Client: The target is a bacterial thiamine-binding protein domain-containing protein, with this sequence: MSVIAELSIFPMDKGVSMSPYVARVVTVIKQSGLAYDFGPMGTTVEGDWDEVMQTVSACYKELEKDCDRIYLTLKVDSRKGRTNGLKGKTDSVAAKLEK

The starting minibinder is: SEELRELFREARRLFREIEEAVREGDNARALFLFDELQEVLMQIYKLAKREGDEEGLEEVARLADRWRAMVYDFFNNQ

Here is the predicted structure of the unmutated complex.
């Protein structure tokens, strides 16, 4: 069953600059191999439930390493048989090459 | 487009309502409005991206930064 998740996560204890922490989260998502769309409100991720939730957990744990307060919102849309617009033609190969 | 302009107007209204709720100490209303604003900003992003509106994409990025700052300040000033 396809899941599309809208994830927004950022530290609440780092003041004016969150960019380095958001960059670490984006890296975790890229390494998941799932189709994603990075935007200004956060990242949309597509996969099955277990893959998506493992990725969300990894994002939280990445920031937990050195953040004392974390704000996370997650909105999930799950539909049987859906084919979405998040196309991943060469995403896994391209993501690995951009390291 | 007129739909995108209407969404931006709604976002600006929600920013003002959040400021008012916070000023009044109405924390339950502020929390509800943060969620409403998050959804409106996501709708703006999706529509601006579909229309190829680069100025709209830049503006929603600025509004997203502002939303995060308001969330940050709200939860750190309780």
């Amino acid at each position: 069953m396809s899941v599309i998740a809208e994830l927004s996560i950022f530290p609440m204890d780092k003041g004016v600059s969150m960019s380095p922490y958001v960059a670490r989260v984006v890296t975790v998502i890229k390494q998941s191999g799932l189709a994603y769309d990075f935007g200004p409100m956060g990242t949309t991720v597509e996969g099955d439930w277990d893959e998506v939730m493992q990725t969300v957990s990894a994002c939280y744990k990445e920031l937990e390493k050195d953040c004392d307060r974390i704000y996370l919102t997650l909105k999930v849309d799950s539909r049987k048989g859906r084919t979405n617009g998040l196309k991943g033609k060469t995403d896994s190969v391209a993501a690995k090459l951009e390291k | 487009s007129e739909e995108l302009r209407e969404l931006f107007r709604e976002a600006r209204r929600l920013f003002r309502e959040i400021e008012e709720a916070v000023r009044e100490g109405d924390n339950a209303r502020a929390l509800f409005l943060f969620d409403e604003l998050q959804e409106v900003l996501m709708q703006i992003y999706k529509l601006a991206k579909r229309e190829g509106d680069e100025e709209g994409l830049e503006e929603v990025a600025r509004l997203a930064d502002r939303w995060r700052a308001m969330v940050y300040d709200f939860f750190n000033n309780q």

Consultant: Every structure here, and every gain, loss or tie, is a computed estimate rather than a measurement.

Client: Suppose Q38H+F75Y is present. Does this become a poorer binder?

Consultant: Yes, it is predicted to be poorer. Binder H38 still lies against target M41 and bonds to its backbone, but loses the glutamine's hydrogen bond to target T73. Binder Y75 keeps the phenylalanine's contacts, so I suspect position 38.

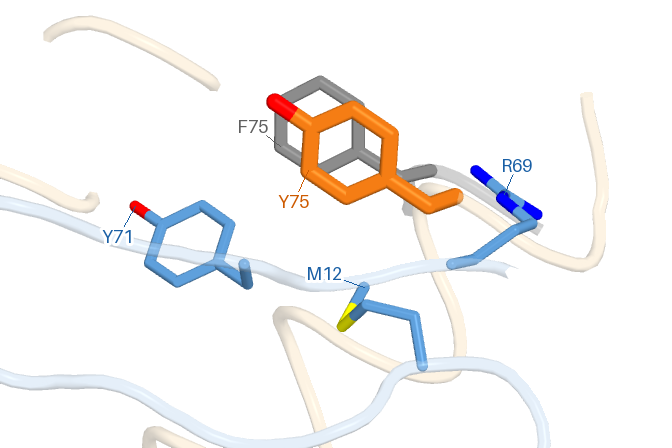
F75Y beside target M12, R69 and Y71, with the old side chain gray, the new one orange and target residues blue. Only one of the repeated predictions is pictured each time, with dashes for its possible hydrogen bonds; the text counts only contacts that most of the models share.

Client: Is A64D+F75Y likely to hurt the interaction?

Consultant: Yes, severely, and no reliable complex is predicted. Binder A64 sits against target P40 and M41 in the starting design, and burying a charge against these nonpolar residues is probably costly.

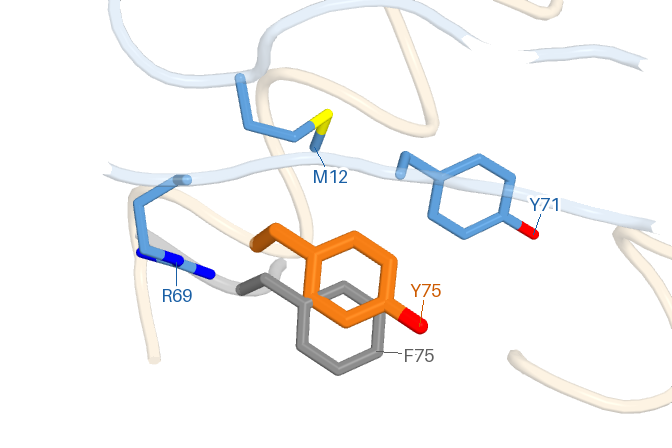
F75Y with target M12, R69 and Y71.

Client: Would Q38Y+Y45L+A61D+Y72F strengthen the grip?

Consultant: No, the modelled grip is far weaker, with no dependable pose. The swaps remove the binder groups that hydrogen-bond to target T73, D37 and the M12 and G15 backbone, and put a charge near target P40. Their effects can't be separated.

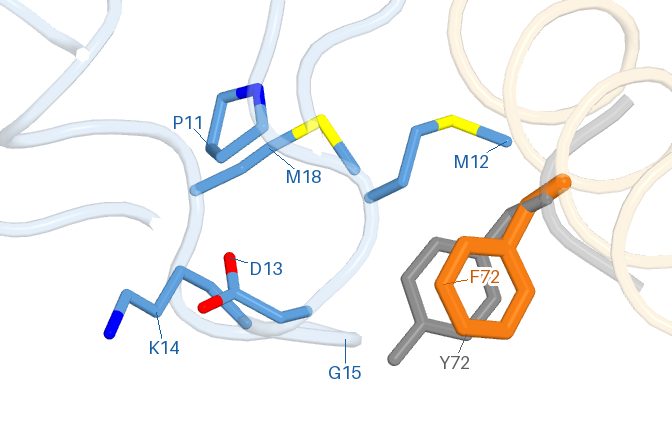
Y72F beside target P11 through G15, and M18.

Client: What does Q38H+Y45A+K49E+Y72W do to the strength of the complex?

Consultant: It weakens it greatly in the prediction, leaving the pose uncertain. Binder Y45 covers target G39 and P40, which alanine is probably too small to do. K49E also replaces a salt bridge to target D37 with likely repulsion.

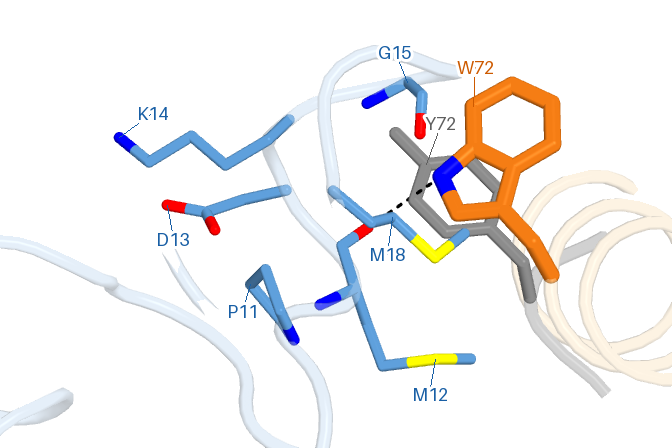
Y72W near target P11 through G15, and M18.

Client: Does Y45V+R68L hurt binding?

Consultant: Yes, predicted binding falls sharply, without a credible pose. Binder Y45 hydrogen-bonds to target D37, while binder R68 rests on target F10 and bonds to the P40 backbone. Neither replacement can supply those side-chain bonds.

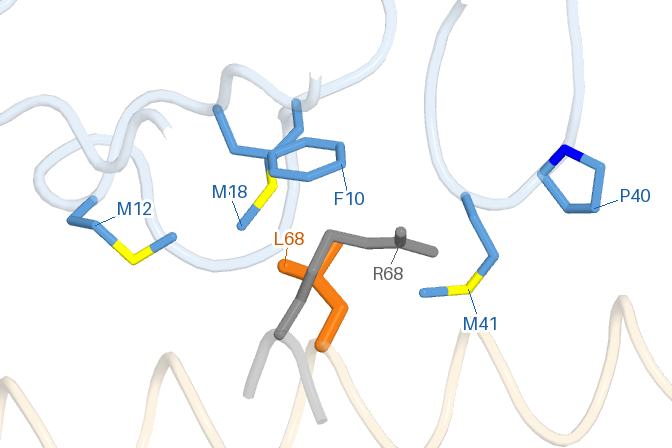
R68L among target F10, M12, M18, P40 and M41.

Client: Does M42L+K49Y+Y72P+F75V bring stronger binding than the current lead?

Consultant: No, computed binding is much weaker, and the binder finds no settled position. Proline may disrupt its third helix, the salt bridge to target D37 goes, and valine offers target M12 and Y71 less surface.

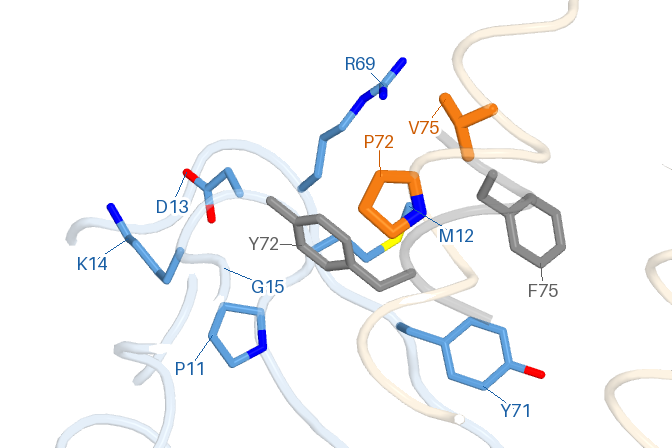
Y72P+F75V with target P11 through G15, R69 and Y71.

Client: Suppose we have Q38V+Y72W. Is that a poorer binder?

Consultant: Yes, far poorer by prediction, with no trustworthy pose. Valine cannot hydrogen-bond to target T73, and tryptophan may crowd the target loop around M12 and G15. Either could be responsible.

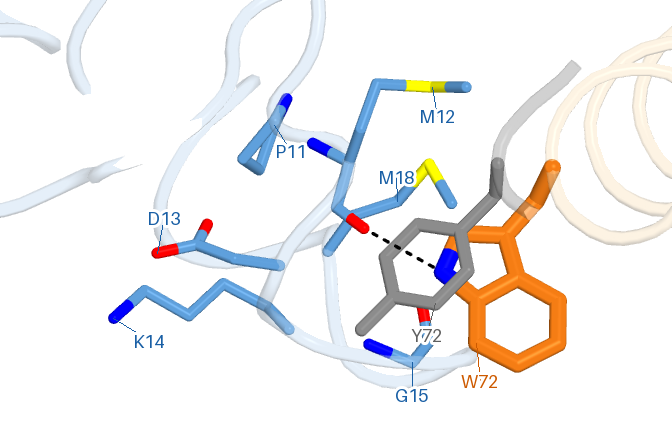
Y72W alongside target P11 through G15, and M18.

Client: Is V71K+F75N likely to hurt?

Consultant: Yes, it is expected to. Binder position 71 loses target F10, and position 75 loses target Y71. Binder W67 also leaves target M41, and binder Y72 drops its bond to the target's M12 backbone. This aromatic patch seems to prefer nonpolar partners.

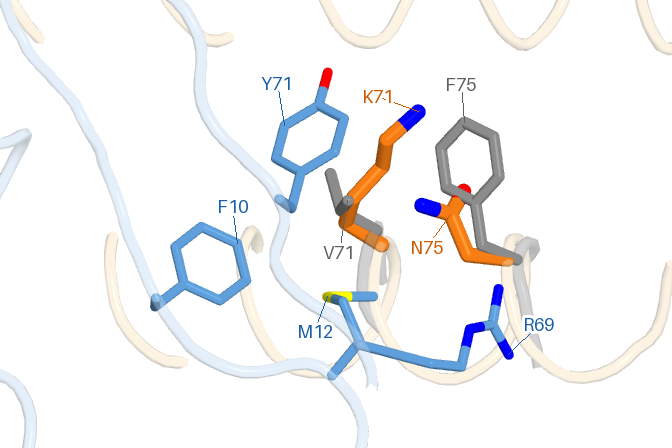
V71K+F75N against target F10, M12, R69 and Y71.

Client: Would E39D+K49R+A61W+Y72A strengthen the grip?

Consultant: Yes, the predicted grip strengthens, and this variant becomes the current lead. Binder W61 spreads over target F38, G39 and P40, where alanine only grazed P40. The shorter binder D39 keeps the salt bridge to target K75 without crowding the like-charged target E6, and binder R49 still pairs with target D37.

Binder A72 touches only target M12, so the tyrosine's hydrogen bonds appear dispensable here. Binder V60 and R68 gain target P40 and M18, respectively. No swap can be credited alone.

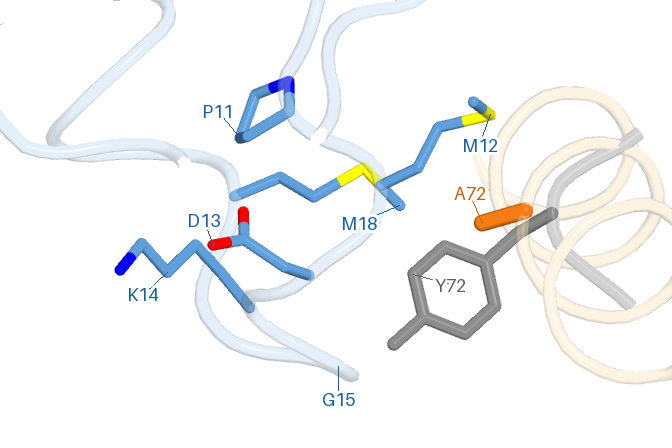
Y72A next to target P11 through G15, and M18.

Client: What does Y45W+A69R+F75Y do to the complex?

Consultant: It strengthens it in the model, and all three swaps carry forward. Binder W45 adds target F38 to the tyrosine's contacts with G39 and P40, plausibly because a broad ring suits that exposed stretch. Binder R69 only brushes target V16 and M18, and binder Y75 keeps the same partners.

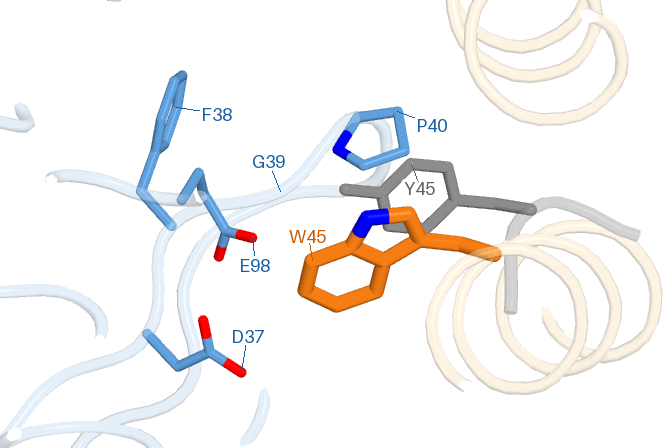
Y45W with target D37, F38, G39, P40 and E98.

Client: Does E24A+Q38H+E58R+W67H hurt binding?

Consultant: Yes, predicted binding drops. Binder H38 again lacks the bond to target T73. The smaller binder H67 keeps target M41 but loses F10 and Y71. Binder positions 24 and 58 make no lasting contact, so they are less likely causes.

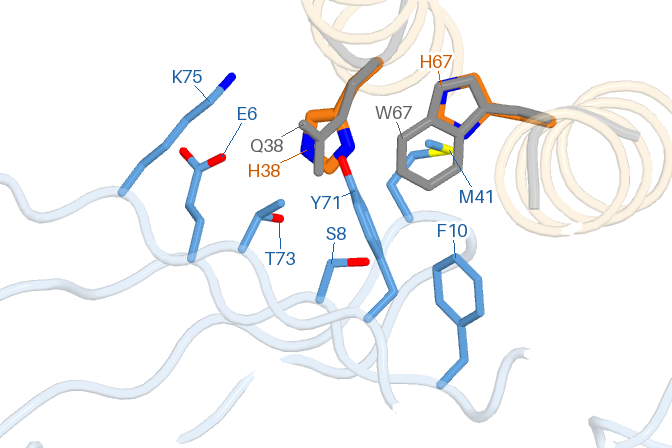
Q38H+W67H with target E6, S8, F10, M41, Y71, T73 and K75.

Client: Does E51L+G56A bring stronger binding than the current lead?

Consultant: Yes, stronger binding is predicted, making this the current lead. Contacts don't explain it, since neither position steadily touches the target before or after. Alanine favors helices more than glycine does, so it may steady the binder's third helix.

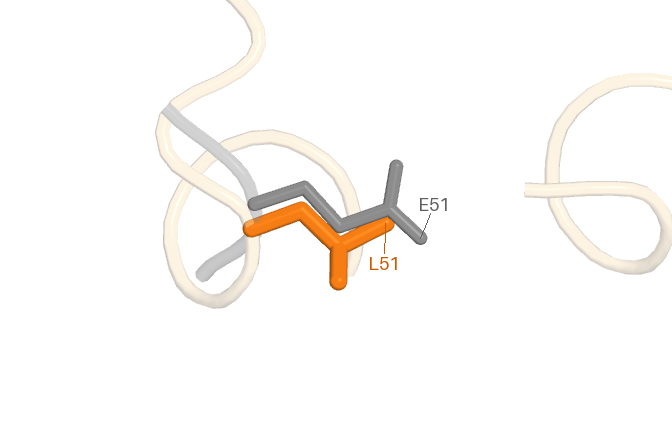
E51L, with no target residue near enough to draw.

Client: Suppose V60I+A64V+R68Q+Y75Q is added. Is the binder poorer?

Consultant: Yes, much poorer in the prediction. Binder Q68 loses the hydrogen bond to the target's P40 backbone, and binder Q75 loses target Y71. Binder I60 still meets target P40 and binder V64 adds target M41, evidently without compensating.

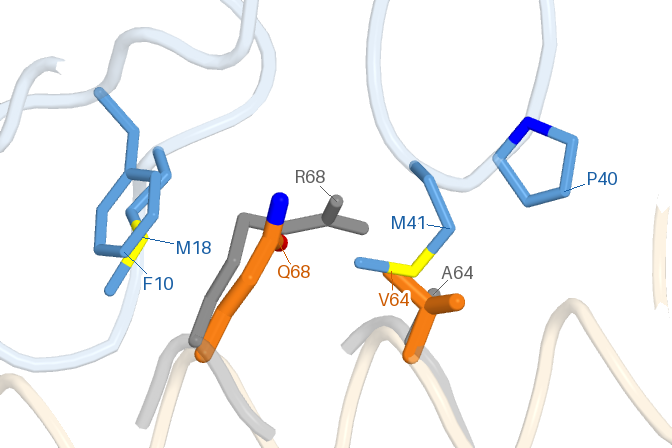
R68Q+A64V beside target F10, M18, P40 and M41.

Client: Is V60Q+R68A+A72R+N76S likely to hurt?

Consultant: Yes, the computed loss is large. Binder A68 gives up target M18 and the P40 backbone bond. Binder R72 trades target M12 for F10 and M18 but doesn't restore that bond. Binder S76, perhaps too short, loses the asparagine's bonds to target R69 and the M12 backbone.

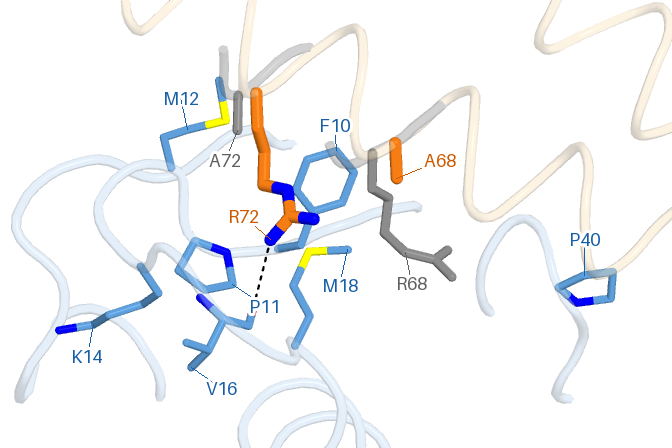
A72R+R68A with target F10, P11, M12, K14, V16, M18 and P40.

Client: Would D35P+Q38H+D65Y strengthen the grip?

Consultant: No, the modelled grip weakens. Binder positions 35 and 46 lose their salt bridges to target K75 and E6, and the bond to target T73 disappears. Proline may also strain the helix. Binder Y65 bonds to the target's V16 backbone and binder R69 settles on target G15, V16 and M18, but these gains seem insufficient.

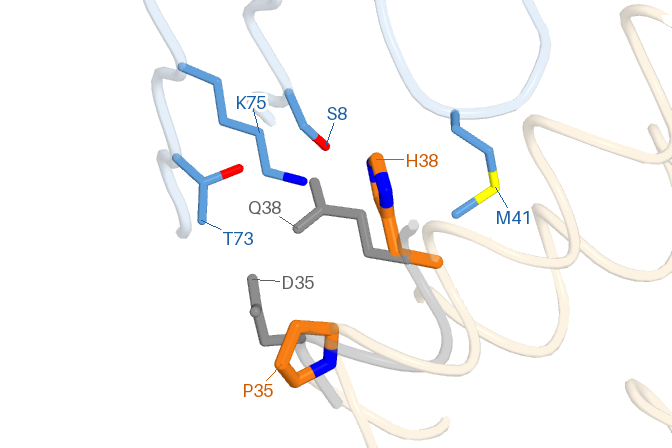
Q38H+D35P near target S8, M41, T73 and K75.

Client: What does L41I+M42Y+V60F+Y75E do to the complex?

Consultant: It is predicted to weaken it greatly, with no convincing pose. Glutamate puts a charge where a ring covers target M12 and Y71. The other swaps reshape a possibly tight fit around target P40 and M41.

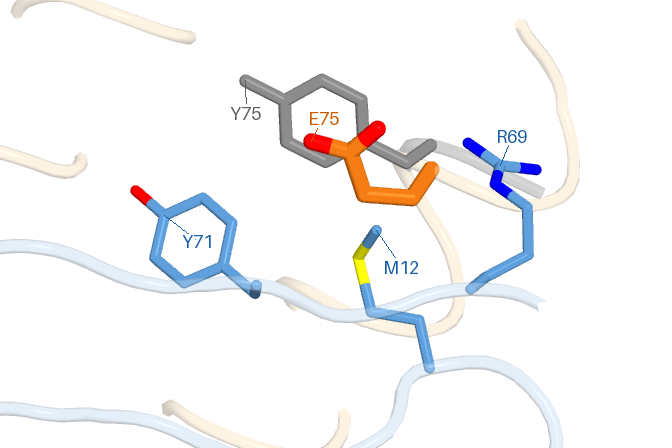
Y75E, overlaid on the earlier design's pose, with target M12, R69 and Y71.

Client: Does M42Q+R49I+R68E+R69H hurt binding?

Consultant: Yes, heavily in the prediction, and the pose is unresolved. Isoleucine cannot form the salt bridge to target D37, and glutamate cannot donate arginine's hydrogen bond to the target's P40 backbone. Both losses may contribute.

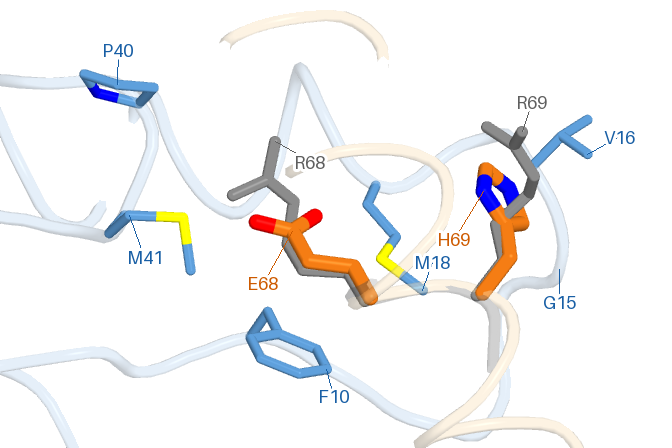
R68E+R69H, overlaid on the earlier design's pose, with target F10, G15, V16, M18, P40 and M41.

Client: Does M42T+K46R bring stronger binding than the current lead?

Consultant: No, predicted binding is about level, so the lead stays. Binder R46 preserves the salt bridge to target E6. Binder T42 retains only a glancing contact with target M41, suggesting that the methionine's packing isn't essential.

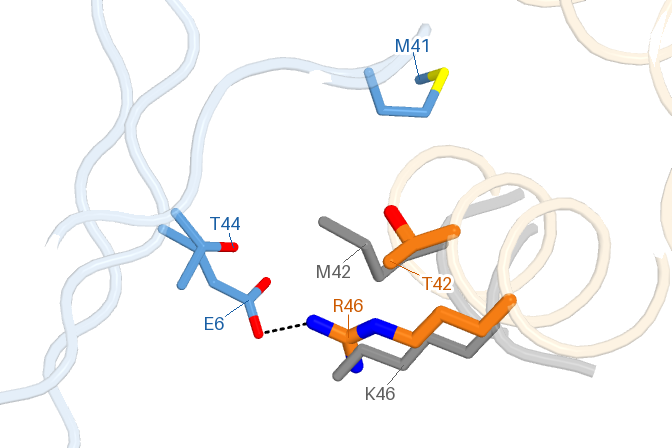
K46R+M42T with target E6, M41 and T44.

Client: Which design is best overall?

Consultant: The one carrying E39D+Y45W+K49R+E51L+G56A+A61W+A69R+Y72A+F75Y. It has a confidently modelled interface and is predicted to bind far better than the start.

Its sequence is: SEELRELFREARRLFREIEEAVREGDNARALFLFDELQDVLMQIWKLARRLGDEEALEEVWRLADRWRRMVADFYNNQ

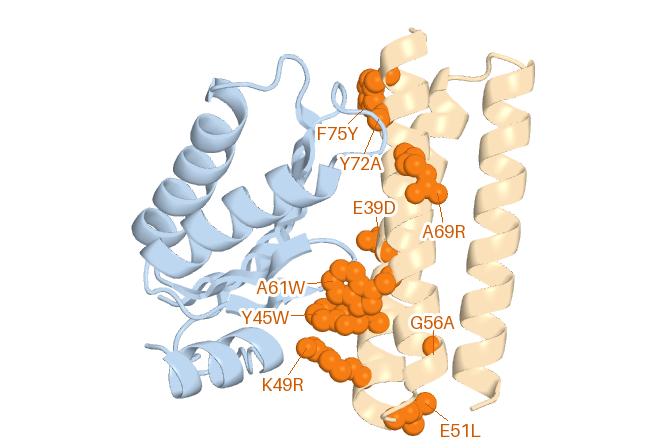
The final complex, with the target pale blue, the binder pale orange and side chains that differ from the start as orange spheres.

Client: What does this target want from a binder?

Consultant: The predictions favor broad nonpolar cover, though the evidence comes from combined swaps. Binder W45 and W61 cover target F38 through P40, with V60 and a small A64 beside P40 and L41 against target M41. Binder W67, V71 and an aromatic ring at 75 share target F10, M12 and Y71. Alanine suffices at binder position 72.

They also favor specific polar partners: binder Q38 for target T73, binder R68 for the target's P40 backbone, and binder N76 for target R69 and the M12 backbone. Acids at binder positions 35 and 39 meet target K75, while bases at 46 and 49 meet target E6 and D37.

They disfavor replacing binder Q38 or R68, shrinking the aromatic side chains at 45, 67 and 75, placing charges against the nonpolar patches, and putting proline in the binding helices.